# Side-chain substitutions in a nanobody designed against FliT

## The starting design

The starting design was a 126-residue nanobody directed at the flagellar protein FliT from Bacillaceae. All structures and binding outcomes here were predicted by computation, not measured.

Target sequence: MNRLLPYRSLSLQLIELINTSSEEKRDEQIQEIERILEERQAVLANAIPPFSDEEKTTGLLLLGLEKQVTEKLSTIKRDIQKDIKQLQSKKQGNQAYVNPYQSLATDGYFYDKRK

Starting nanobody: QVQLVESGGGLVQAGDSLRLSCAASGRTSGIYITAWFRQAPGKEREFVAAINLLLGMTYYADSVRGRFTISKDNAKNTVNLRMNSLKSEDTAIYYCAAGDGSDNFNPYNPGSYSYWGQGTQVTVSS

Backbone model:
């Protein structure tokens, strides 16, 4: 049994989600990204030592996939931050803009804190 | 753009223990695997141990399995090699190496690693 195959599948789903999502559905995109990230963490929490040789081989292949995930998440983080700045600069000052993306932009779900 | 600094080497007696540490600085966000290699006088550089920093998996050379333990210290942001039951055959310069796990990455092959420390001497006397 290879306990890391679900992590691989979730990572591929995340990449596909980011590649195919549009700006028009940003809130739904963020919610789905967060769900997938949480599911990935749950897989890692259950994948405790000892690891099989197959799992160790899969783990090496996942490093390249993780690099792609990290790059995709960084790109969308920058896009969200740019959108927030543009909205803030266009405000007439009458209503506070609530940033629905702050957890994605500042959370540790996709940075190297787990190391 | 990553700098690796080893520490903890020295002279010990056979049967003793040592702990080596590898500290990384610079742009470390793309580093997903760290390894120890060693080179004895007159020999080729050989793999000792590696740790997959994303998943915590460890890899060991047969000659050190059961005696050496590689681990990550998240508080100090170091990768450590605890060496127990040292033998004279363990005498070598020990190097820390780091890589990003790109395609065709082979943790046992020094050519797969992009960043290297300058090494720390471990000498085990009989």
């Amino acid at each position: 049994m290879n306990r890391l195959l679900p992590y691989r599948s979730l990572s591929l789903q995340l990449i596909e989600l980011i590649n195919t999502s549009s700006e028009e559905k940003r809130d739904e995109q963020i919610q789905e990204i967060e769900r997938i990230l949480e599911e990935r963490q749950a897989v890692l929490a259950n994948a405790i030592p000892p690891f099989s040789d197959e799992e160790k081989t899969t783990g090496l292949l996942l490093l390249g996939l993780e690099k792609q995930v990290t790059e995709k998440l960084s790109t969308i983080k920058r896009d969200i931050q740019k959108d927030i700045k543009q909205l803030q600069s266009k405000k007439q000052g009458n209503q506070a803009y609530v940033n629905p993306y702050q957890s994605l932009a500042t959370d540790g779900y996709f940075y190297d804190k787990r190391k | 753009q990553v700098q690796l600094v080893e520490s903890g080497g020295g002279l010990v007696q056979a049967g003793d223990s040592l702990r080596l540490s590898c500290a990384a600085s610079g742009r470390t966000s793309g580093i997903y695997i760290t390894a120890w290699f060693r080179q004895a006088p007159g020999k080729e550089r050989e793999f000792v141990a590696a740790i997959n920093l994303l998943l915590g998996m460890t890899y060991y050379a047969d000659s050190v399995r059961g005696r050496f333990t590689i681990s990550k210290d998240n508080a100090k942001n170091t990768v450590n090699l605890r060496m127990n039951s040292l033998k004279s055959e363990d005498t070598a310069i020990y190097y820390c190496a780091a890589g990003d796990g790109s395609d065709n990455f082979n943790p046992y092959n020094p050519g797969s690693y992009s960043y290297w420390g300058q090494g720390t001497q471990v000498t085990v006397s009989s």

Residues are numbered sequentially along each chain, not by an antibody scheme.

The nanobody sat mainly on a helical stretch of the target from Glu55 to Thr70. In CDR1, Tyr32 lay against target Leu63, Glu66 and Lys67 and hydrogen-bonded to Thr70. CDR2 placed Leu54, Leu55 and Met57 on a largely nonpolar surface, while its Asn52, Thr58 and Tyr59 formed hydrogen bonds. In CDR3, Asp100 made a salt bridge with target Lys67, and Pro107 rested on target Leu60.

Each candidate was built on the running best, initially this design, and compared with it.

## Leu55Gln

The Leu55Gln variant had a predicted affinity similar to that of the running best. In CDR2, Leu55 had touched target Leu4, Leu44, Gly59 and Leu62, whereas the polar glutamine kept only Leu4. The pose shifted and binder Leu54 reached target Tyr7, which may have offset the loss.

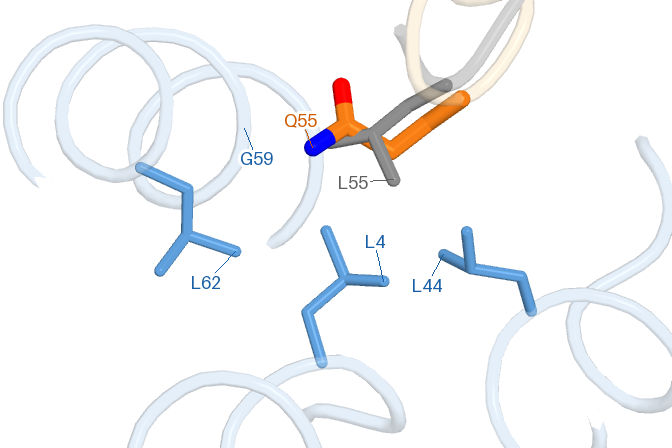
Leu55Gln near target Leu4, Leu44, Gly59 and Leu62, with the old side chain gray, the new one orange and target residues blue. Dashes in these pictures mark polar contacts in a single prediction; some don't hold up in repeat predictions, and the text doesn't count them.

## Gly101Ile

Once Gly101Ile was introduced, the modelled interaction remained about as strong. The CDR3 glycine had shared a backbone hydrogen bond with target Gly64. Isoleucine instead lay against target Leu63 and bonded through its backbone to Lys67, apparently an even exchange.

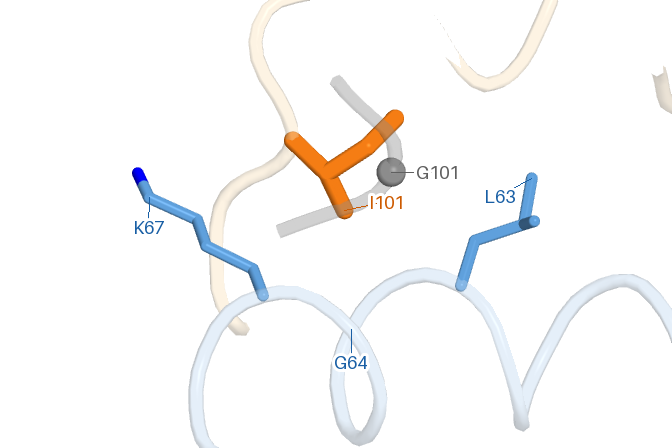
Gly101Ile near target Leu63, Gly64 and Lys67, with the old binder laid onto the new pose.

## Tyr32Val + Leu54Asp

The sequence containing Tyr32Val + Leu54Asp was predicted to bind more loosely, and its pose could not be placed reliably. Valine lacks the reach and hydroxyl that let Tyr32 bond to target Thr70. Aspartate put a negative charge where Leu54 had met target Leu63 and the acidic Glu66. Either change could have been responsible.

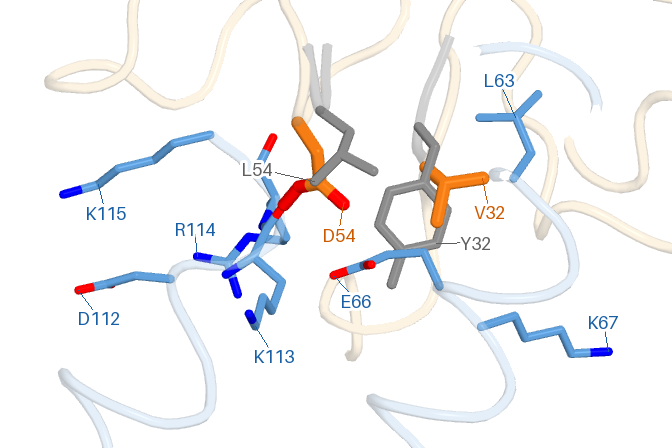
Tyr32Val + Leu54Asp, with target residues including Leu63, Glu66 and Lys67.

## Tyr59Lys

The net result of Tyr59Lys was much poorer predicted binding. In CDR2, Tyr59 had hydrogen-bonded to the backbone of target Lys56 while lying against that residue and Leu60. The variant had no dependable pose, but a narrow, flexible lysine may have been unable to supply both the bond and the ring's broad surface.

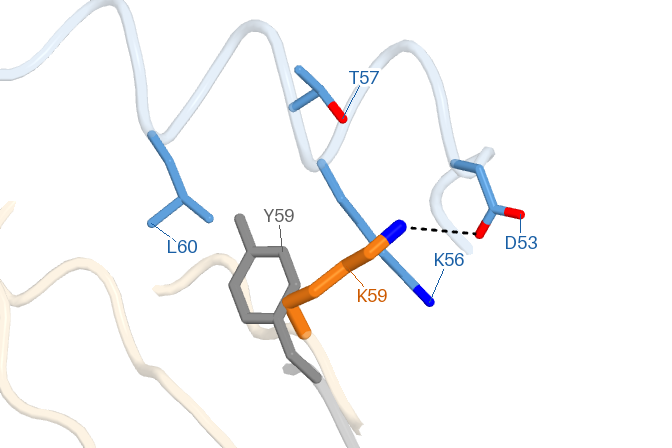
Tyr59Lys near target Asp53, Lys56, Thr57 and Leu60.

## Tyr32Val + Tyr59Met

Predicted affinity after Tyr32Val + Tyr59Met was reduced, and the pose was again uncertain. Both tyrosine rings were gone, along with the hydroxyls suited to bonding with target Thr70 and Lys56. Methionine keeps nonpolar bulk but has no side-chain donor. The two effects could not be separated.

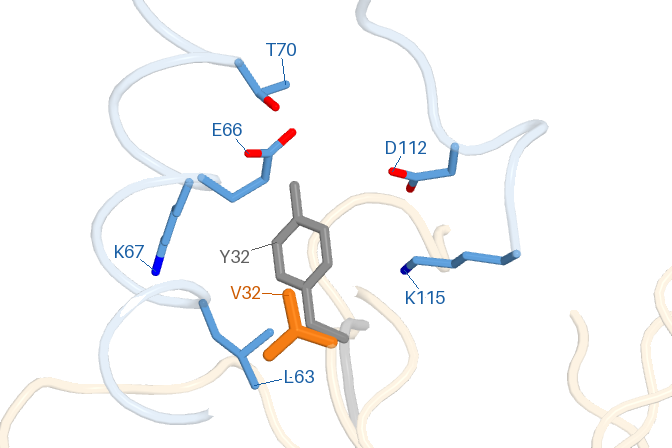
Tyr32Val near target Leu63, Glu66, Lys67 and Thr70, with the variant laid onto the earlier design's pose.

## Leu53Tyr + Tyr59Arg

The Leu53Tyr + Tyr59Arg variant roughly matched the running best in computed affinity. In CDR2, Leu53 had lacked a steady contact, and tyrosine only grazed target Lys113. Arg59 preserved the bond to the target Lys56 backbone and the contact with Leu60, suggesting that its flat, hydrogen-donating tip could stand in for tyrosine. Binder Leu54 also moved from target Leu63 and Glu66 to Tyr7 and Leu44.

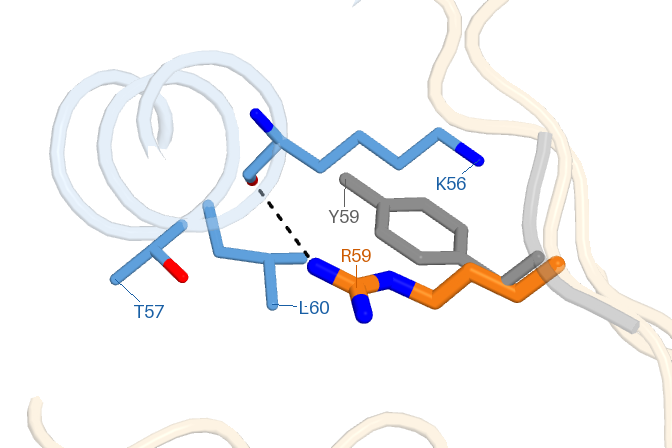
Tyr59Arg near target Lys56, Thr57 and Leu60.

## Asp100Glu

Once Asp100Glu was introduced, the predicted interaction strengthened, and this candidate became the running best. The longer glutamate only brushed target Lys67, with which aspartate had formed a salt bridge. The pose shifted, and binder Asn52 and Leu54 lost contact with target Leu63. These contacts did not explain the gain.

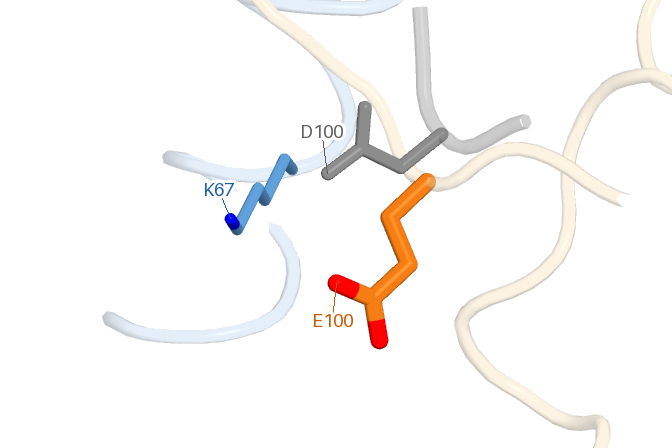
Asp100Glu beside target Lys67.

## Ile33Thr + Tyr59Asp

The sequence containing Ile33Thr + Tyr59Asp was predicted to bind far more loosely and gave no trustworthy pose. Threonine made a CDR1 contact with target Leu63 smaller and more polar. Aspartate is short and cannot donate a hydrogen bond to the target Lys56 backbone as Tyr59 had. Both changes plausibly weakened nonpolar packing.

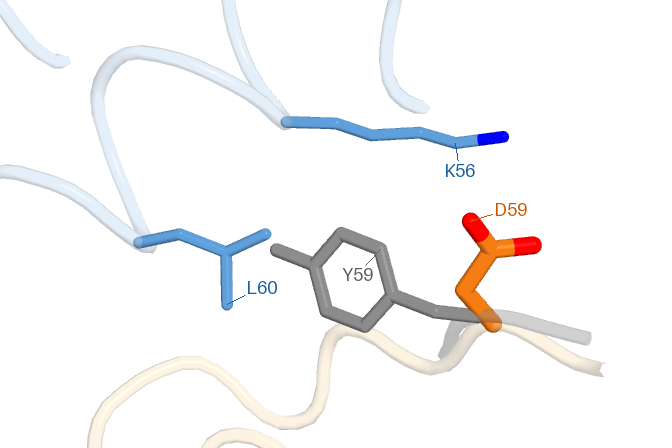
Tyr59Asp near target Lys56 and Leu60.

## Asn52Leu

On balance, Asn52Leu improved predicted binding, and it was carried forward with Glu100. In CDR2, Asn52 had hydrogen-bonded to the backbone of target Gly59. Leucine gave up that bond and settled against Gly59, Leu60 and Leu63. Glycine leaves an opening on a helix surface, and covering it between two leucines probably outweighed the polar contact. Nearby, binder Leu54 gained target Leu44, and Leu55 exchanged target Leu4 for Ala47 and Phe51.

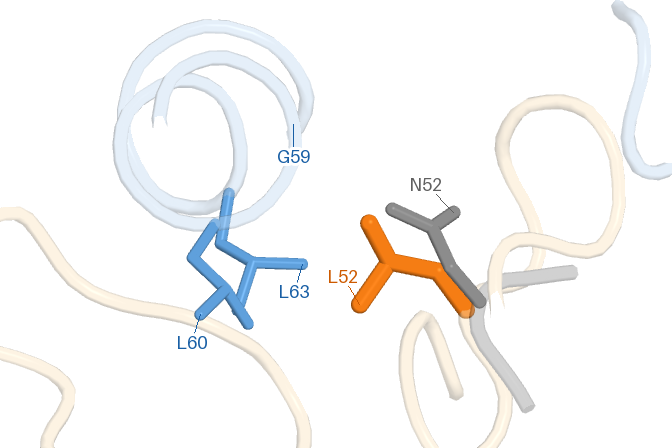
Asn52Leu near target Gly59, Leu60 and Leu63.

## Tyr59Asn

Computed affinity after Tyr59Asn was sharply reduced. Asparagine made only glancing contact with target Lys56, losing tyrosine's hydrogen bond and its hold on Leu60. Neighboring binder Thr58 also lost its backbone bond to Lys56. Although asparagine can donate a hydrogen bond, it appeared too short to do so here.

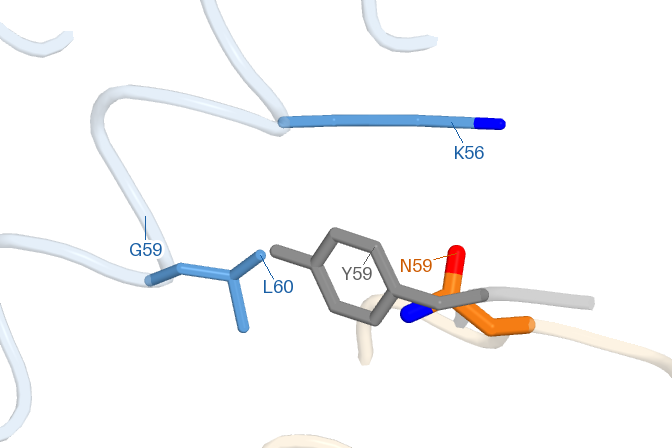
Tyr59Asn near target Lys56, Gly59 and Leu60.

## Tyr32Phe + Leu53Val

The Tyr32Phe + Leu53Val variant had higher predicted affinity and became the running best, retaining Leu52 and Glu100. Phenylalanine lost the hydrogen bond to target Thr70 but lay against Glu66, Lys67, Thr70 and Tyr109. Leu53 had by then rested on target Tyr111, whereas the smaller valine only skimmed Phe110 and Tyr111. The hydroxyl thus seemed dispensable, though this candidate alone could not assign the gain to either substitution.

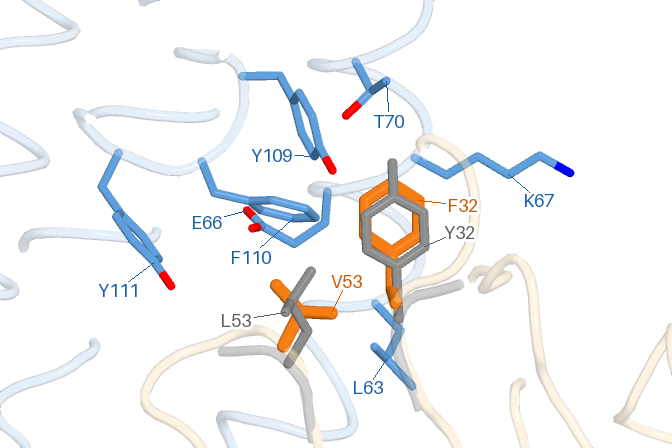
Tyr32Phe + Leu53Val, with target residues including Glu66, Lys67, Thr70, Tyr109, Phe110 and Tyr111.

## Leu52Met + Thr58Tyr

Once Leu52Met + Thr58Tyr was introduced, the modelled interaction weakened greatly. Methionine kept leucine's contacts with target Gly59 and Leu63, but Tyr58 lost threonine's backbone bond to target Lys56. The pose shifted, taking binder Phe32 off target Thr70 and Leu55 off Ala47 and Phe51. The bulky ring may have unseated CDR2, although neither substitution was tested alone.

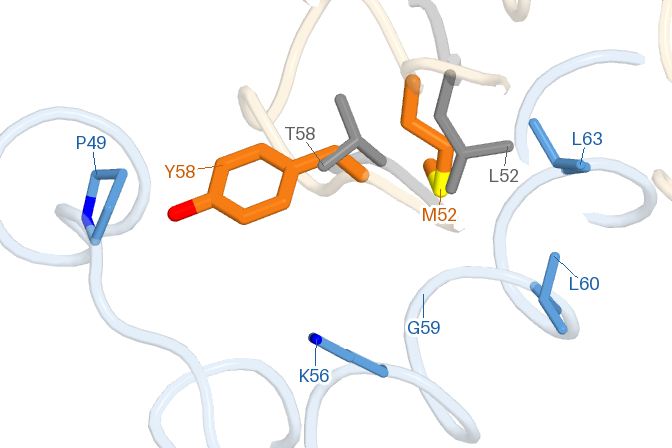
Leu52Met + Thr58Tyr near target Pro49, Lys56, Gly59, Leu60 and Leu63.

## Met57Phe

The sequence containing Met57Phe was predicted to bind much more loosely. Phenylalanine touched the same target residues as methionine: Leu4, Phe51, Glu55 and Lys56. However, binder Leu54 lost target Tyr7, and Leu55 traded Ala47 and Phe51 for Gly59. The rigid ring probably displaced its CDR2 neighbors where flexible methionine had fitted among them.

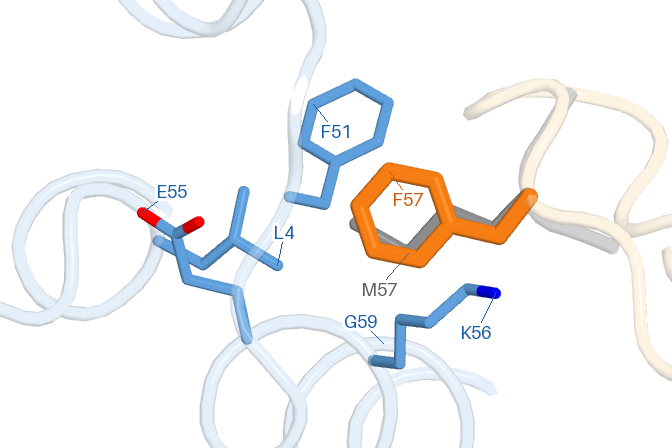
Met57Phe near target Leu4, Phe51, Glu55, Lys56 and Gly59.

## Val53Leu

The overall effect of Val53Leu was poorer predicted binding. The restored leucine lightly touched target Tyr111 and Arg114, where valine had skimmed Phe110 and Tyr111, and binder Phe32 gained target Leu63. This reversal showed that valine was favored alongside Phe32, but the faint contacts did not reveal why.

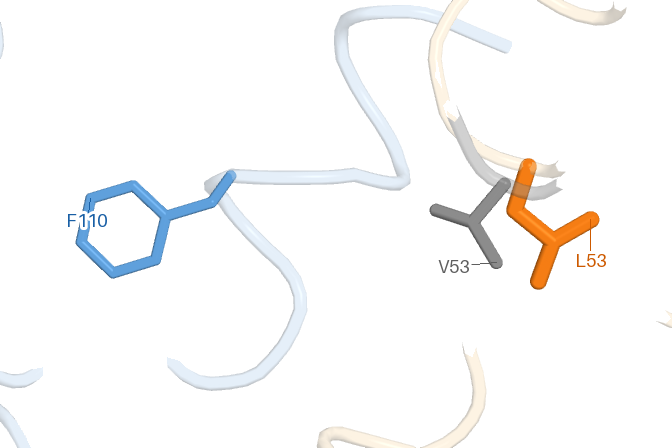
Val53Leu beside target Phe110.

## Phe32Val + Ser102Phe

Predicted affinity after Phe32Val + Ser102Phe was reduced. Valine reached only target Leu63, giving up the ring's contacts with Glu66, Lys67, Thr70 and Tyr109. In CDR3, Ser102 had shared a backbone hydrogen bond with target Gly64, whereas phenylalanine merely brushed Leu63 and Gly64. Either loss could have accounted for the decline.

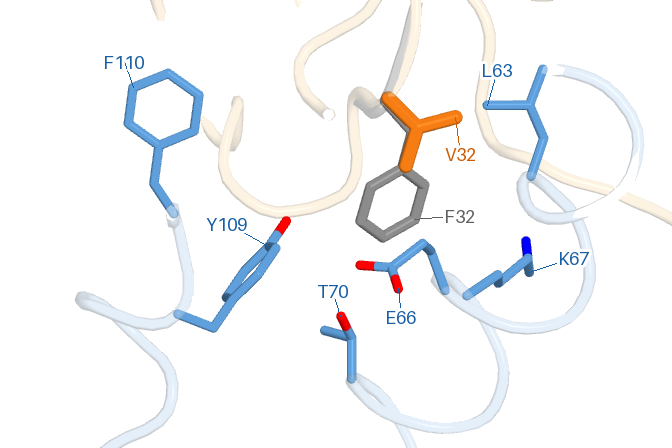
Phe32Val, with target residues including Leu63, Glu66, Lys67, Thr70 and Tyr109.

## Phe32Asn

The Phe32Asn variant was similar to the running best in predicted affinity and was not kept. Asparagine replaced the ring's packing with light touches on target Leu63, Glu66 and Lys67, while binder Glu100 came to lie against Lys67. That contact may have compensated, and a polar amide could suit this charged edge. A ring was evidently not essential here.

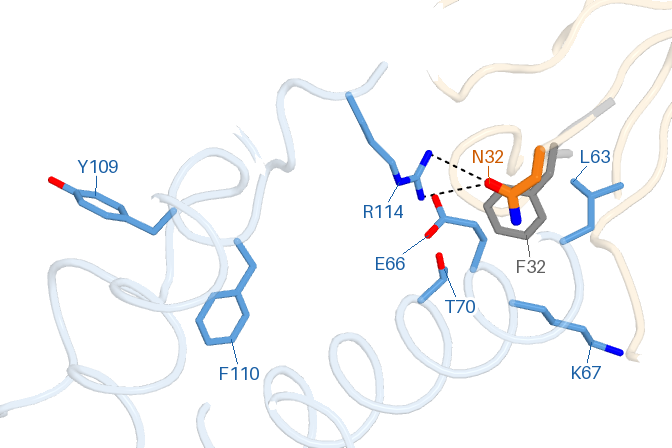
Phe32Asn, with target residues including Leu63, Glu66, Lys67, Thr70 and Tyr109.

## Ser29Val

Once Ser29Val was introduced, the predicted interaction was essentially unaltered, and the running best stood. Both serine and valine barely reached target Thr70, so this CDR1 position was probably too peripheral for the swap to matter.

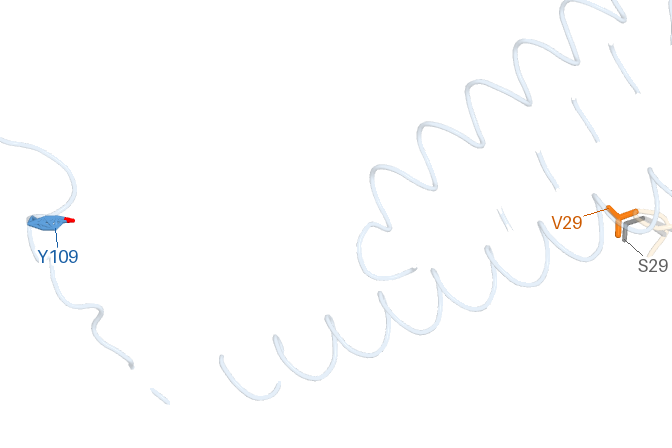
Ser29Val with target Tyr109.

## The final design

The best design overall carried Tyr32Phe + Asn52Leu + Leu53Val + Asp100Glu. It was predicted to bind far better than the starting nanobody, with a confidently modelled interface.

Final nanobody: QVQLVESGGGLVQAGDSLRLSCAASGRTSGIFITAWFRQAPGKEREFVAAILVLLGMTYYADSVRGRFTISKDNAKNTVNLRMNSLKSEDTAIYYCAAGEGSDNFNPYNPGSYSYWGQGTQVTVSS

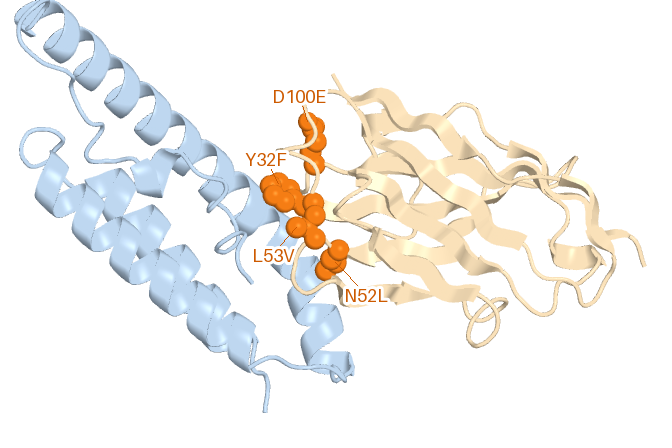
The final complex, with the target pale blue, the binder pale orange and side chains that differ from the start as orange spheres.

## What the target wants from a binder

The predictions favored nonpolar coverage of target Gly59, Leu60 and Leu63, supplied by binder Leu52, Ile33, Phe105 and Pro107. Binder Leu54, Leu55 and Met57 extended this coverage toward target Leu4, Tyr7, Leu44 and Phe51. Flexible methionine was strongly preferred to phenylalanine at position 57, while position 55 had tolerated glutamine in the starting design.

Binder position 59 appeared to need a long side chain that could both bond to the target Lys56 backbone and cover Leu60. Tyrosine did this, as did arginine in a paired substitution. Lysine and asparagine were strongly disfavored, and pairs containing methionine or aspartate also fared worse.

Valine was favored over leucine at binder position 53, and glutamate over aspartate at 100, without clear structural reasons. Position 32 accepted tyrosine, phenylalanine or asparagine, whereas every candidate with valine there declined, always with a second substitution present. The predictions also argued for caution with bulky rings at binder positions 58 and 102, where paired substitutions lost the backbone bonds to target Lys56 and Gly64.